# Shaping a minibinder for ribosome-binding factor A

Target, bacterial ribosome-binding factor A: MKTYKRANRVKHLLQQEISRILQMDIKDPRVNLVTVTGIKLTDDLREAKVFVSSLDATVERQNLLTALKRATGYIRGELGRQLTLKHIPTIDFVLDDTYDQQERLLHLIDQLHSEESIDEA

Starting binder: SEEKEMERKHKKLVKKVKKELEKIVKKEKGKKRKLLEKVMNRMVELLERNDHMPLKRVERQGERFIKKLQKLAEKSTPKQIEKLLKKLQ

Folding the sequences together gives this model.
Amino acid sequence: MKTYKRANRVKHLLQQEISRILQMDIKDPRVNLVTVTGIKLTDDLREAKVFVSSLDATVERQNLLTALKRATGYIRGELGRQLTLKHIPTIDFVLDDTYDQQERLLHLIDQLHSEESIDEA
Amino acid sequence: SEEKEMERKHKKLVKKVKKELEKIVKKEKGKKRKLLEKVMNRMVELLERNDHMPLKRVERQGERFIKKLQKLAEKSTPKQIEKLLKKLQ
Repeated sequence: MKTYKRANRVKHLLQQEISRILQMDIKDPRVNLVTVTGIKLTDDLREAKVFVSSLDATVERQNLLTALKRATGYIRGELGRQLTLKHIPTIDFVLDDTYDQQERLLHLIDQLHSEESIDEA
Repeated sequence: SEEKEMERKHKKLVKKVKKELEKIVKKEKGKKRKLLEKVMNRMVELLERNDHMPLKRVERQGERFIKKLQKLAEKSTPKQIEKLLKKLQ
């Protein structure tokens, strides 16, 4: 019972600090336009999945993931310096493509109606 | 707890949206109904994955899905819906 209350508190601390580090401490414009959309933290507090999306739709997804993965060591180091946690979890960045997939679905529906004669040619 | 309440609210919200989507699908029959069910199932899956997002954003996206599914049901043939589903794979 108390374990998942602690996990939620750690989750919020991680989200706040990771967001600051990505926006303020890292000199990479691809990373600076990233939003942390959520964190999933294991109950034992050892592993964190950090969900991110890019404000810049032109950034290629694999290039962004590569930049984030290269920054992971620095981010964990900063978390250790800034937060008073017994253990800093491993950080696994996950692209939150739910919004992109939602927008793609809606766009494809709109395309069907805007291009009524898709098969006429 | 507050965590359990938020999880419960998210599940309740997704169920509410799913119910509205089902009303749209059930007005159709045959192949068109089955194809619309697949689109609806995709929409519900996406909403369920948003359990890390604020409830107001999930609610807003649910409203958009309801509007678009209604439009799809009203204005599209089964062939067009089938094309849409292939592009989503």

All structures and binding outcomes here are computed predictions, unconfirmed by measurement.

## The first two helices

Problem: Binder Glu7, in helix 1, has no steady target contact. How does Glu7→Lys compare with the starting design?

Solution: It is predicted to match the start, which remains the running best. Lysine finds no partner either, which probably explains why the charge reversal is tolerated.

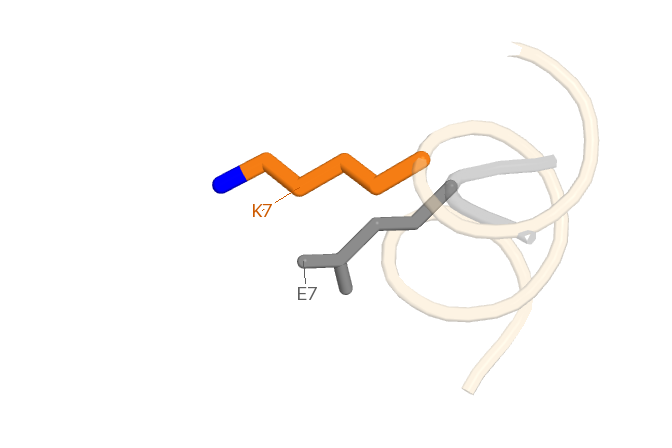
Glu7→Lys, with the old side chain gray and the new one orange; target residues, blue in close-ups, are too distant to appear here. Each close-up shows one of several predicted models, with close polar atoms joined by dashes; a bond that most other predictions lack is treated as absent in the text.

Problem: Binder Arg42, in helix 2, hydrogen-bonds to target Gln101. Does Arg42→Ile compromise binding?

Solution: No, predicted binding is similar, and the running best stays. Isoleucine gives up the bond and only grazes target Leu105, suggesting that the bond contributes little.

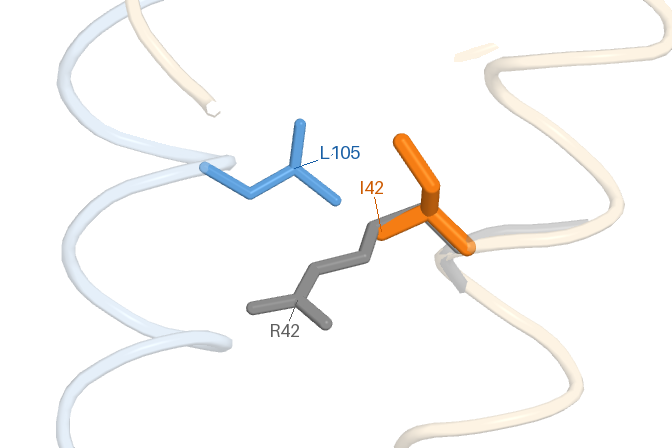
Arg42→Ile beside target Leu105.

Problem: Binder Glu2 has no lasting contact, while loop residue Asn50 brushes target Thr98 and Gln102. What does Glu2→Phe/Asn50→Gly do to the complex?

Solution: It strengthens the modelled complex, and both changes carry forward. Phe2 rests against target Tyr4, Ala7, Asn8 and Lys11, while Gly50 skims target Thr98. Burying the aromatic ring plausibly helps, but neither change is tested alone.

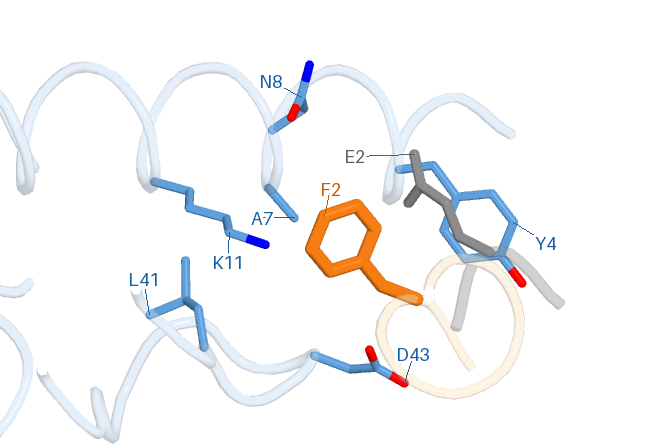
Glu2→Phe with target Tyr4, Ala7, Asn8 and Lys11.

## The central loop and its flanking helices

Problem: Binder Pro54, in the loop, lightly touches target Gln15 and Thr37. How does Pro54→Asp fare against the running best?

Solution: It is predicted to bind better and becomes the running best. Asp54 hydrogen-bonds to target Gln15, and its backbone bonds to that of target Thr37. Replacing proline frees a backbone NH and relaxes the geometry, which may allow this pairing.

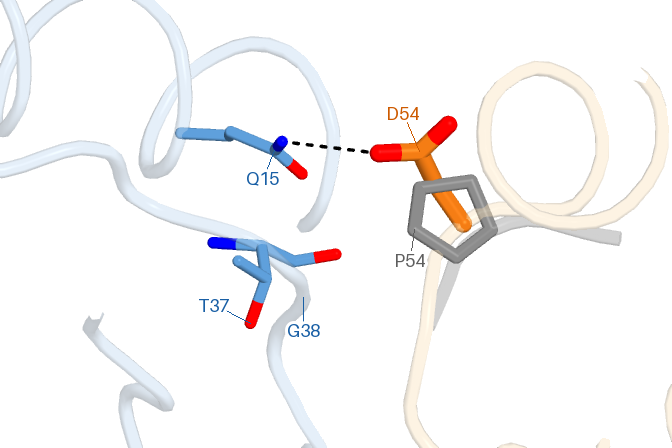
Pro54→Asp with target Gln15, Thr37 and Gly38.

Problem: Binder Asp54 now bonds to target Gln15 and Thr37. Does Asp54→Ser compromise binding?

Solution: Yes, predicted binding falls, so aspartate stays. Serine holds neither bond. Since it also has a backbone NH, aspartate's side chain probably helps position the loop.

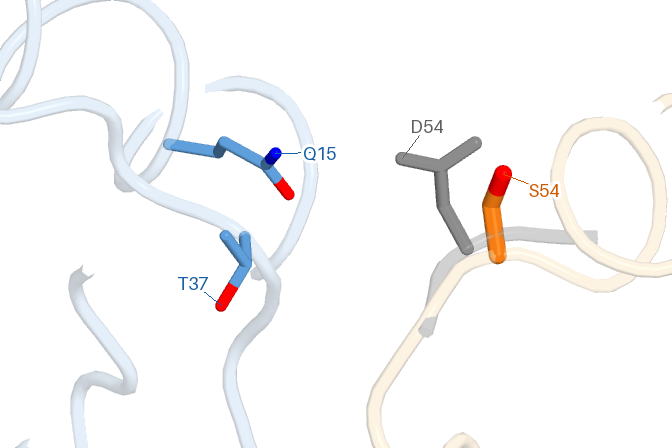
Asp54→Ser with target Gln15 and Thr37.

Problem: Binder Leu46 lies against target Gln101 and Gln102, and binder Met53 against target Tyr99 and Gln102. What does Leu46→Ala/Met53→Ala do to the complex?

Solution: It greatly weakens the modelled complex and is dropped. Ala46 keeps only a backbone hydrogen bond to target Gln102, Ala53 scarcely reaches target Thr37, and binder Arg42 and Asp54 lose their bonds. Lost hydrophobic bulk is the likely cause, though each position's share is unknown.

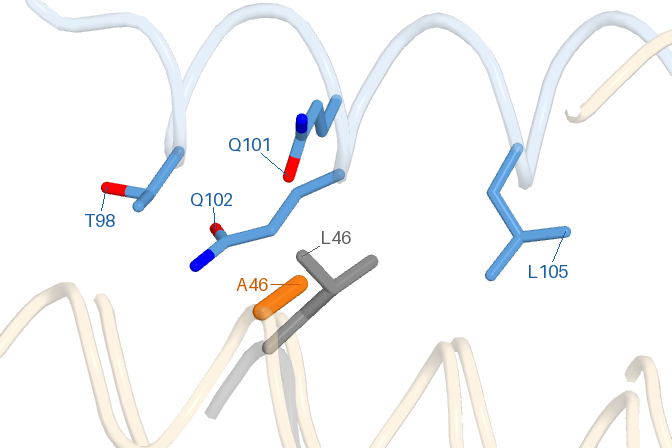
Leu46→Ala with target Thr98, Gln101, Gln102 and Leu105.

Problem: Binder Gln61, in helix 3, hydrogen-bonds to target Gln102 and Glu103; binder Gln80, in helix 4, touches target Leu112. How does Gln61→Val/Gln80→Val compare with the running best?

Solution: It is predicted to underperform and is set aside. Val80 adds contact with target Glu116, but Val61 meets target Gln102 without hydrogen bonding, and binder Asp54 loses its bonds. The polar losses may outweigh the added packing, although neither change is isolated.

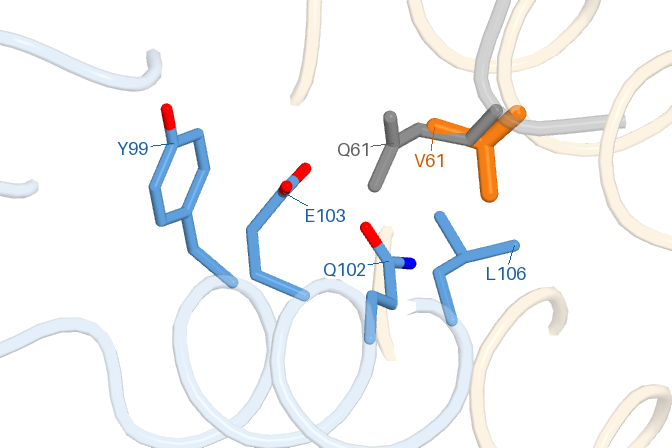
Gln61→Val with target Tyr99, Gln102, Glu103 and Leu106.

Problem: Binder Arg60 grazes target Tyr99, next to binder Gln61 and its hydrogen bonds. Does Arg60→Thr/Gln61→Tyr compromise binding?

Solution: Yes, predicted binding drops sharply, and the running best stands. Thr60 makes no steady contact. Tyr61 spreads across target Tyr99, Gln102, Glu103 and Leu106, still bonding to Glu103, yet binder Asp54 and Arg57 let go of target Thr37. The ring may displace the loop, though losing Arg60 could also matter.

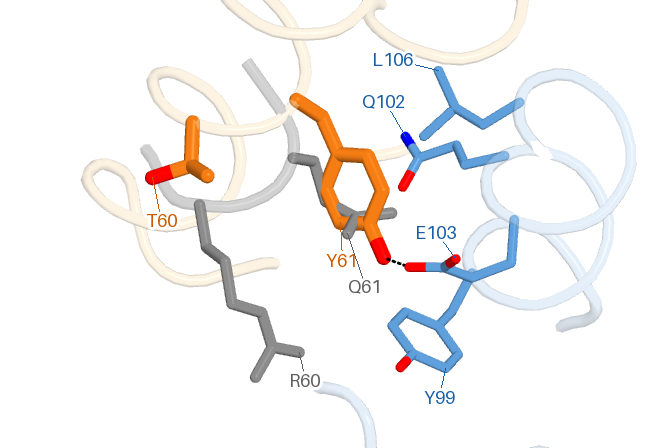
Arg60→Thr/Gln61→Tyr with target Tyr99, Gln102, Glu103 and Leu106.

Problem: Binder Asp51, in the loop, forms a salt bridge with target Lys40. What does Asp51→Tyr do to the complex?

Solution: It weakens the predicted complex severely and is discarded. Tyr51 bonds to target Gln15 and touches Thr37, but the salt bridge disappears and binder Phe2 loses much of its packing. A small acid probably seats the loop better beside that lysine.

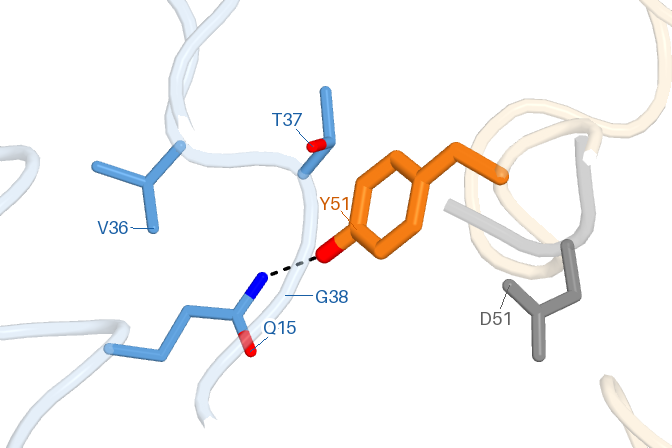
Asp51→Tyr with target Gln15, Val36, Thr37 and Gly38.

Problem: Binder Arg49 forms a salt bridge with target Asp97. Binder Lys68 forms another with target Asp110 and lies along Leu106 and Ile109. How does Arg49→Lys/Lys68→Leu compare?

Solution: It is expected to match the running best, which stays. Lys49 only brushes target Thr98, while Leu68 touches the same partners as before. Both salt bridges go, so they seem dispensable, unless leucine's packing compensates.

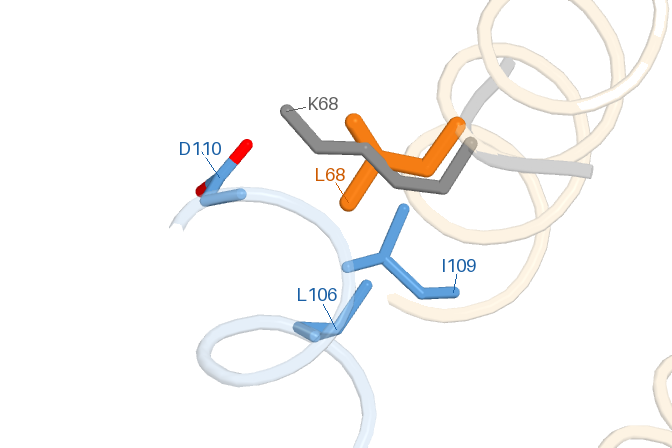
Lys68→Leu with target Leu106, Ile109 and Asp110.

Problem: Binder His52, in the loop, nestles against target Lys40, Phe51 and Asp96, hydrogen-bonding to the last. Does His52→Tyr compromise binding?

Solution: Yes, the predicted loss is large, so histidine stays. Tyr52 has no steady contact, and binder Glu5, Met6 and Lys9 leave target Tyr4. The longer ring probably cannot reproduce histidine's fit and bonding geometry.

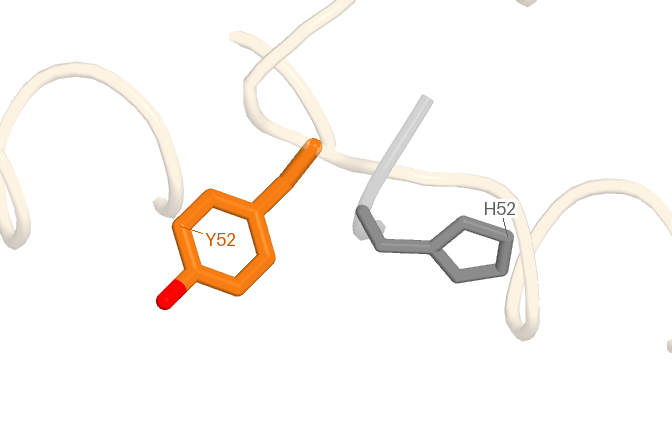
His52→Tyr, with no target residue near enough to draw.

Problem: Binder Arg57, in helix 3, leans on target Thr37 and Tyr99. What does Arg57→Leu do to the complex?

Solution: It strengthens the modelled complex, and this candidate becomes the running best. Leu57 keeps both partners, although binder Asp54 loses its bond to target Gln15 and binder Lys75 leaves target His113. Leucine may cover the threonine methyl and tyrosine ring without the cost of partly burying a charge.

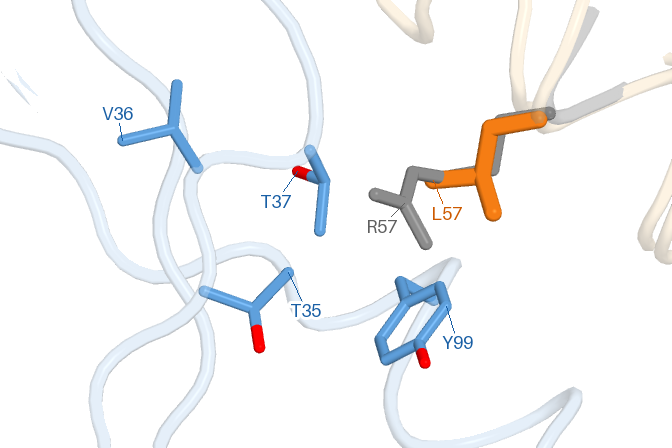
Arg57→Leu with target Thr35, Val36, Thr37 and Tyr99.

## Along the target's helices and strands

Problem: Binder Lys9 hydrogen-bonds to target Tyr4, and binder Lys68 still meets target Leu106, Ile109 and Asp110. How does Lys9→Gly/Lys68→Ala compare with the running best?

Solution: It is predicted to perform similarly and is not adopted. Gly9 has no stable contact, and Ala68 reaches only target Ile109. Neither lysine appears essential, perhaps because water competes for their polar partners.

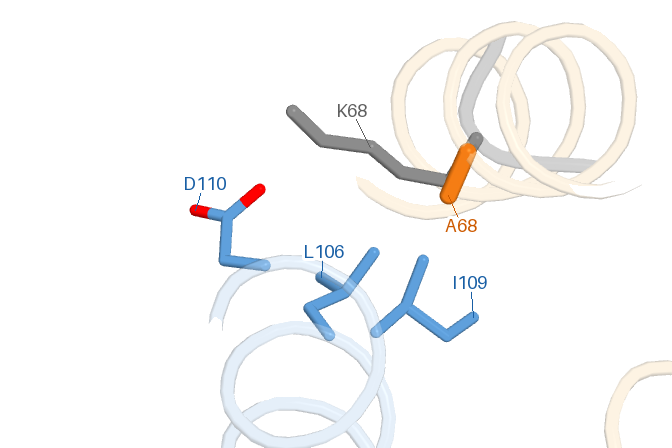
Lys68→Ala with target Leu106, Ile109 and Asp110.

Problem: Binder His52 still sits against target Lys40, Phe51 and Asp96. With Leu57 in the binder, does His52→Tyr compromise binding?

Solution: Yes, predicted binding is again far poorer, and the change is dropped. Tyrosine finds no steady partner, the binder shifts, and its Phe2 leaves target Tyr4, Ala7 and Asn8. Histidine seems to help orient the whole binder.

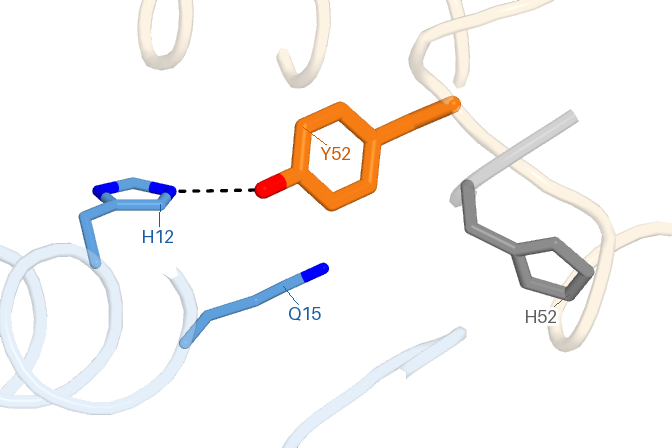
His52→Tyr with target His12 and Gln15.

Problem: Binder Arg42 retains its hydrogen bond to target Gln101. What does Arg42→Glu do to the complex?

Solution: Nothing notable is predicted, so the running best stays. Glu42 just skims target Leu105, while binder Arg49 switches from target Asp97 to Gln101. With isoleucine also tolerated, position 42 probably contributes little.

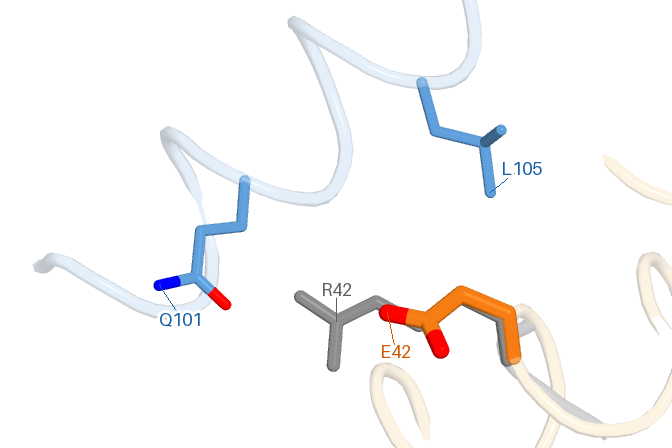
Arg42→Glu with target Gln101 and Leu105.

Problem: Binder Leu57 covers target Thr37 and Tyr99. How does Leu57→Asn fare against the running best?

Solution: It is predicted to fall far behind, so leucine remains. Asn57 has no lasting contact, binder Met53 loses its packing, and binder Asp54 its backbone bond. Leucine and arginine both offer a stretch of hydrocarbon that short, polar asparagine lacks, which may explain the loss.

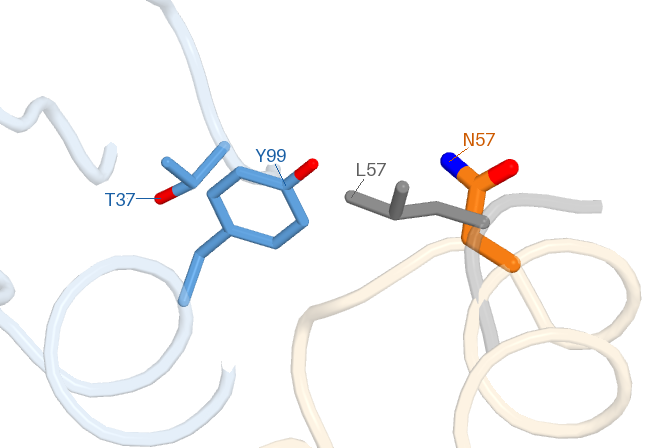
Leu57→Asn with target Thr37 and Tyr99.

Problem: Binder Met6, in helix 1, rests on target Tyr4. Does Met6→Ile compromise binding?

Solution: No, it matches the running best in the prediction and is not carried forward. Ile6 only brushes target Tyr4 and Lys11, suggesting that close packing from this position is optional.

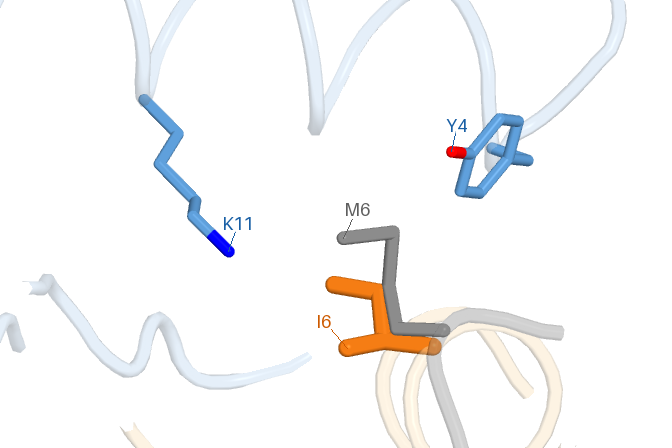
Met6→Ile with target Tyr4 and Lys11.

Problem: Binder Asp54 keeps its backbone bond to target Thr37. What does Asp54→Gln do to the complex?

Solution: It weakens the modelled complex greatly and is discarded. Gln54 makes no steady contact. Like proline and serine, it lacks the backbone bond, so aspartate's short, charged side chain may favor the loop shape that permits it.

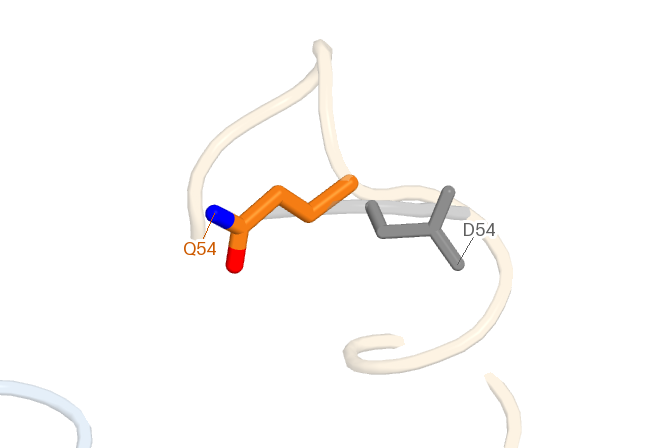
Asp54→Gln, with no target residue near enough to draw.

## The whole interface

The best candidate carries Glu2→Phe/Asn50→Gly/Pro54→Asp/Arg57→Leu and is predicted to bind far better than the start.

Its sequence: SFEKEMERKHKKLVKKVKKELEKIVKKEKGKKRKLLEKVMNRMVELLERGDHMDLKLVERQGERFIKKLQKLAEKSTPKQIEKLLKKLQ

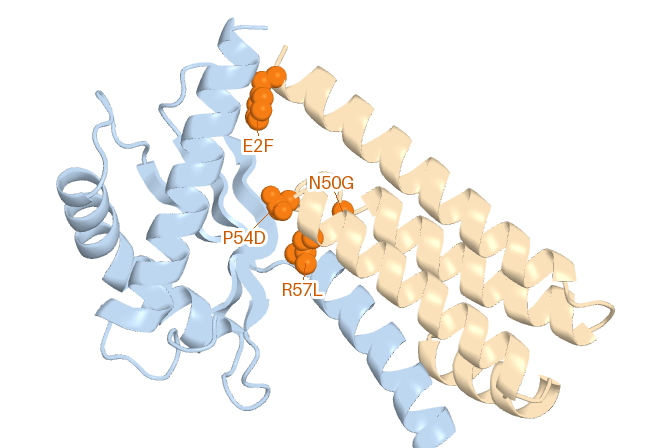
The final complex, with the target pale blue, the binder pale orange and side chains that differ from the start as orange spheres.

The predictions favor a binder whose central loop fits closely against the target's strands. That means a small acid at binder position 51, histidine at 52 against target Lys40, Phe51 and Asp96, and aspartate at 54 with its backbone paired to target Thr37. Beside the loop, position 57 does best with nonpolar leucine over target Thr37 and Tyr99.

Paired changes suggest, less firmly, an aromatic ring at binder position 2, hydrophobic bulk at 46 and 53, and a hydrogen-bonding glutamine at 61. Positions 6, 7, 9, 42, 49 and 68 tolerate the replacements tried.

The predictions argue against tyrosine at 51 or 52, proline, serine or glutamine at 54, and a short polar side chain at 57. They also disfavor extra packing elsewhere when it comes at the cost of the loop's hold on the target.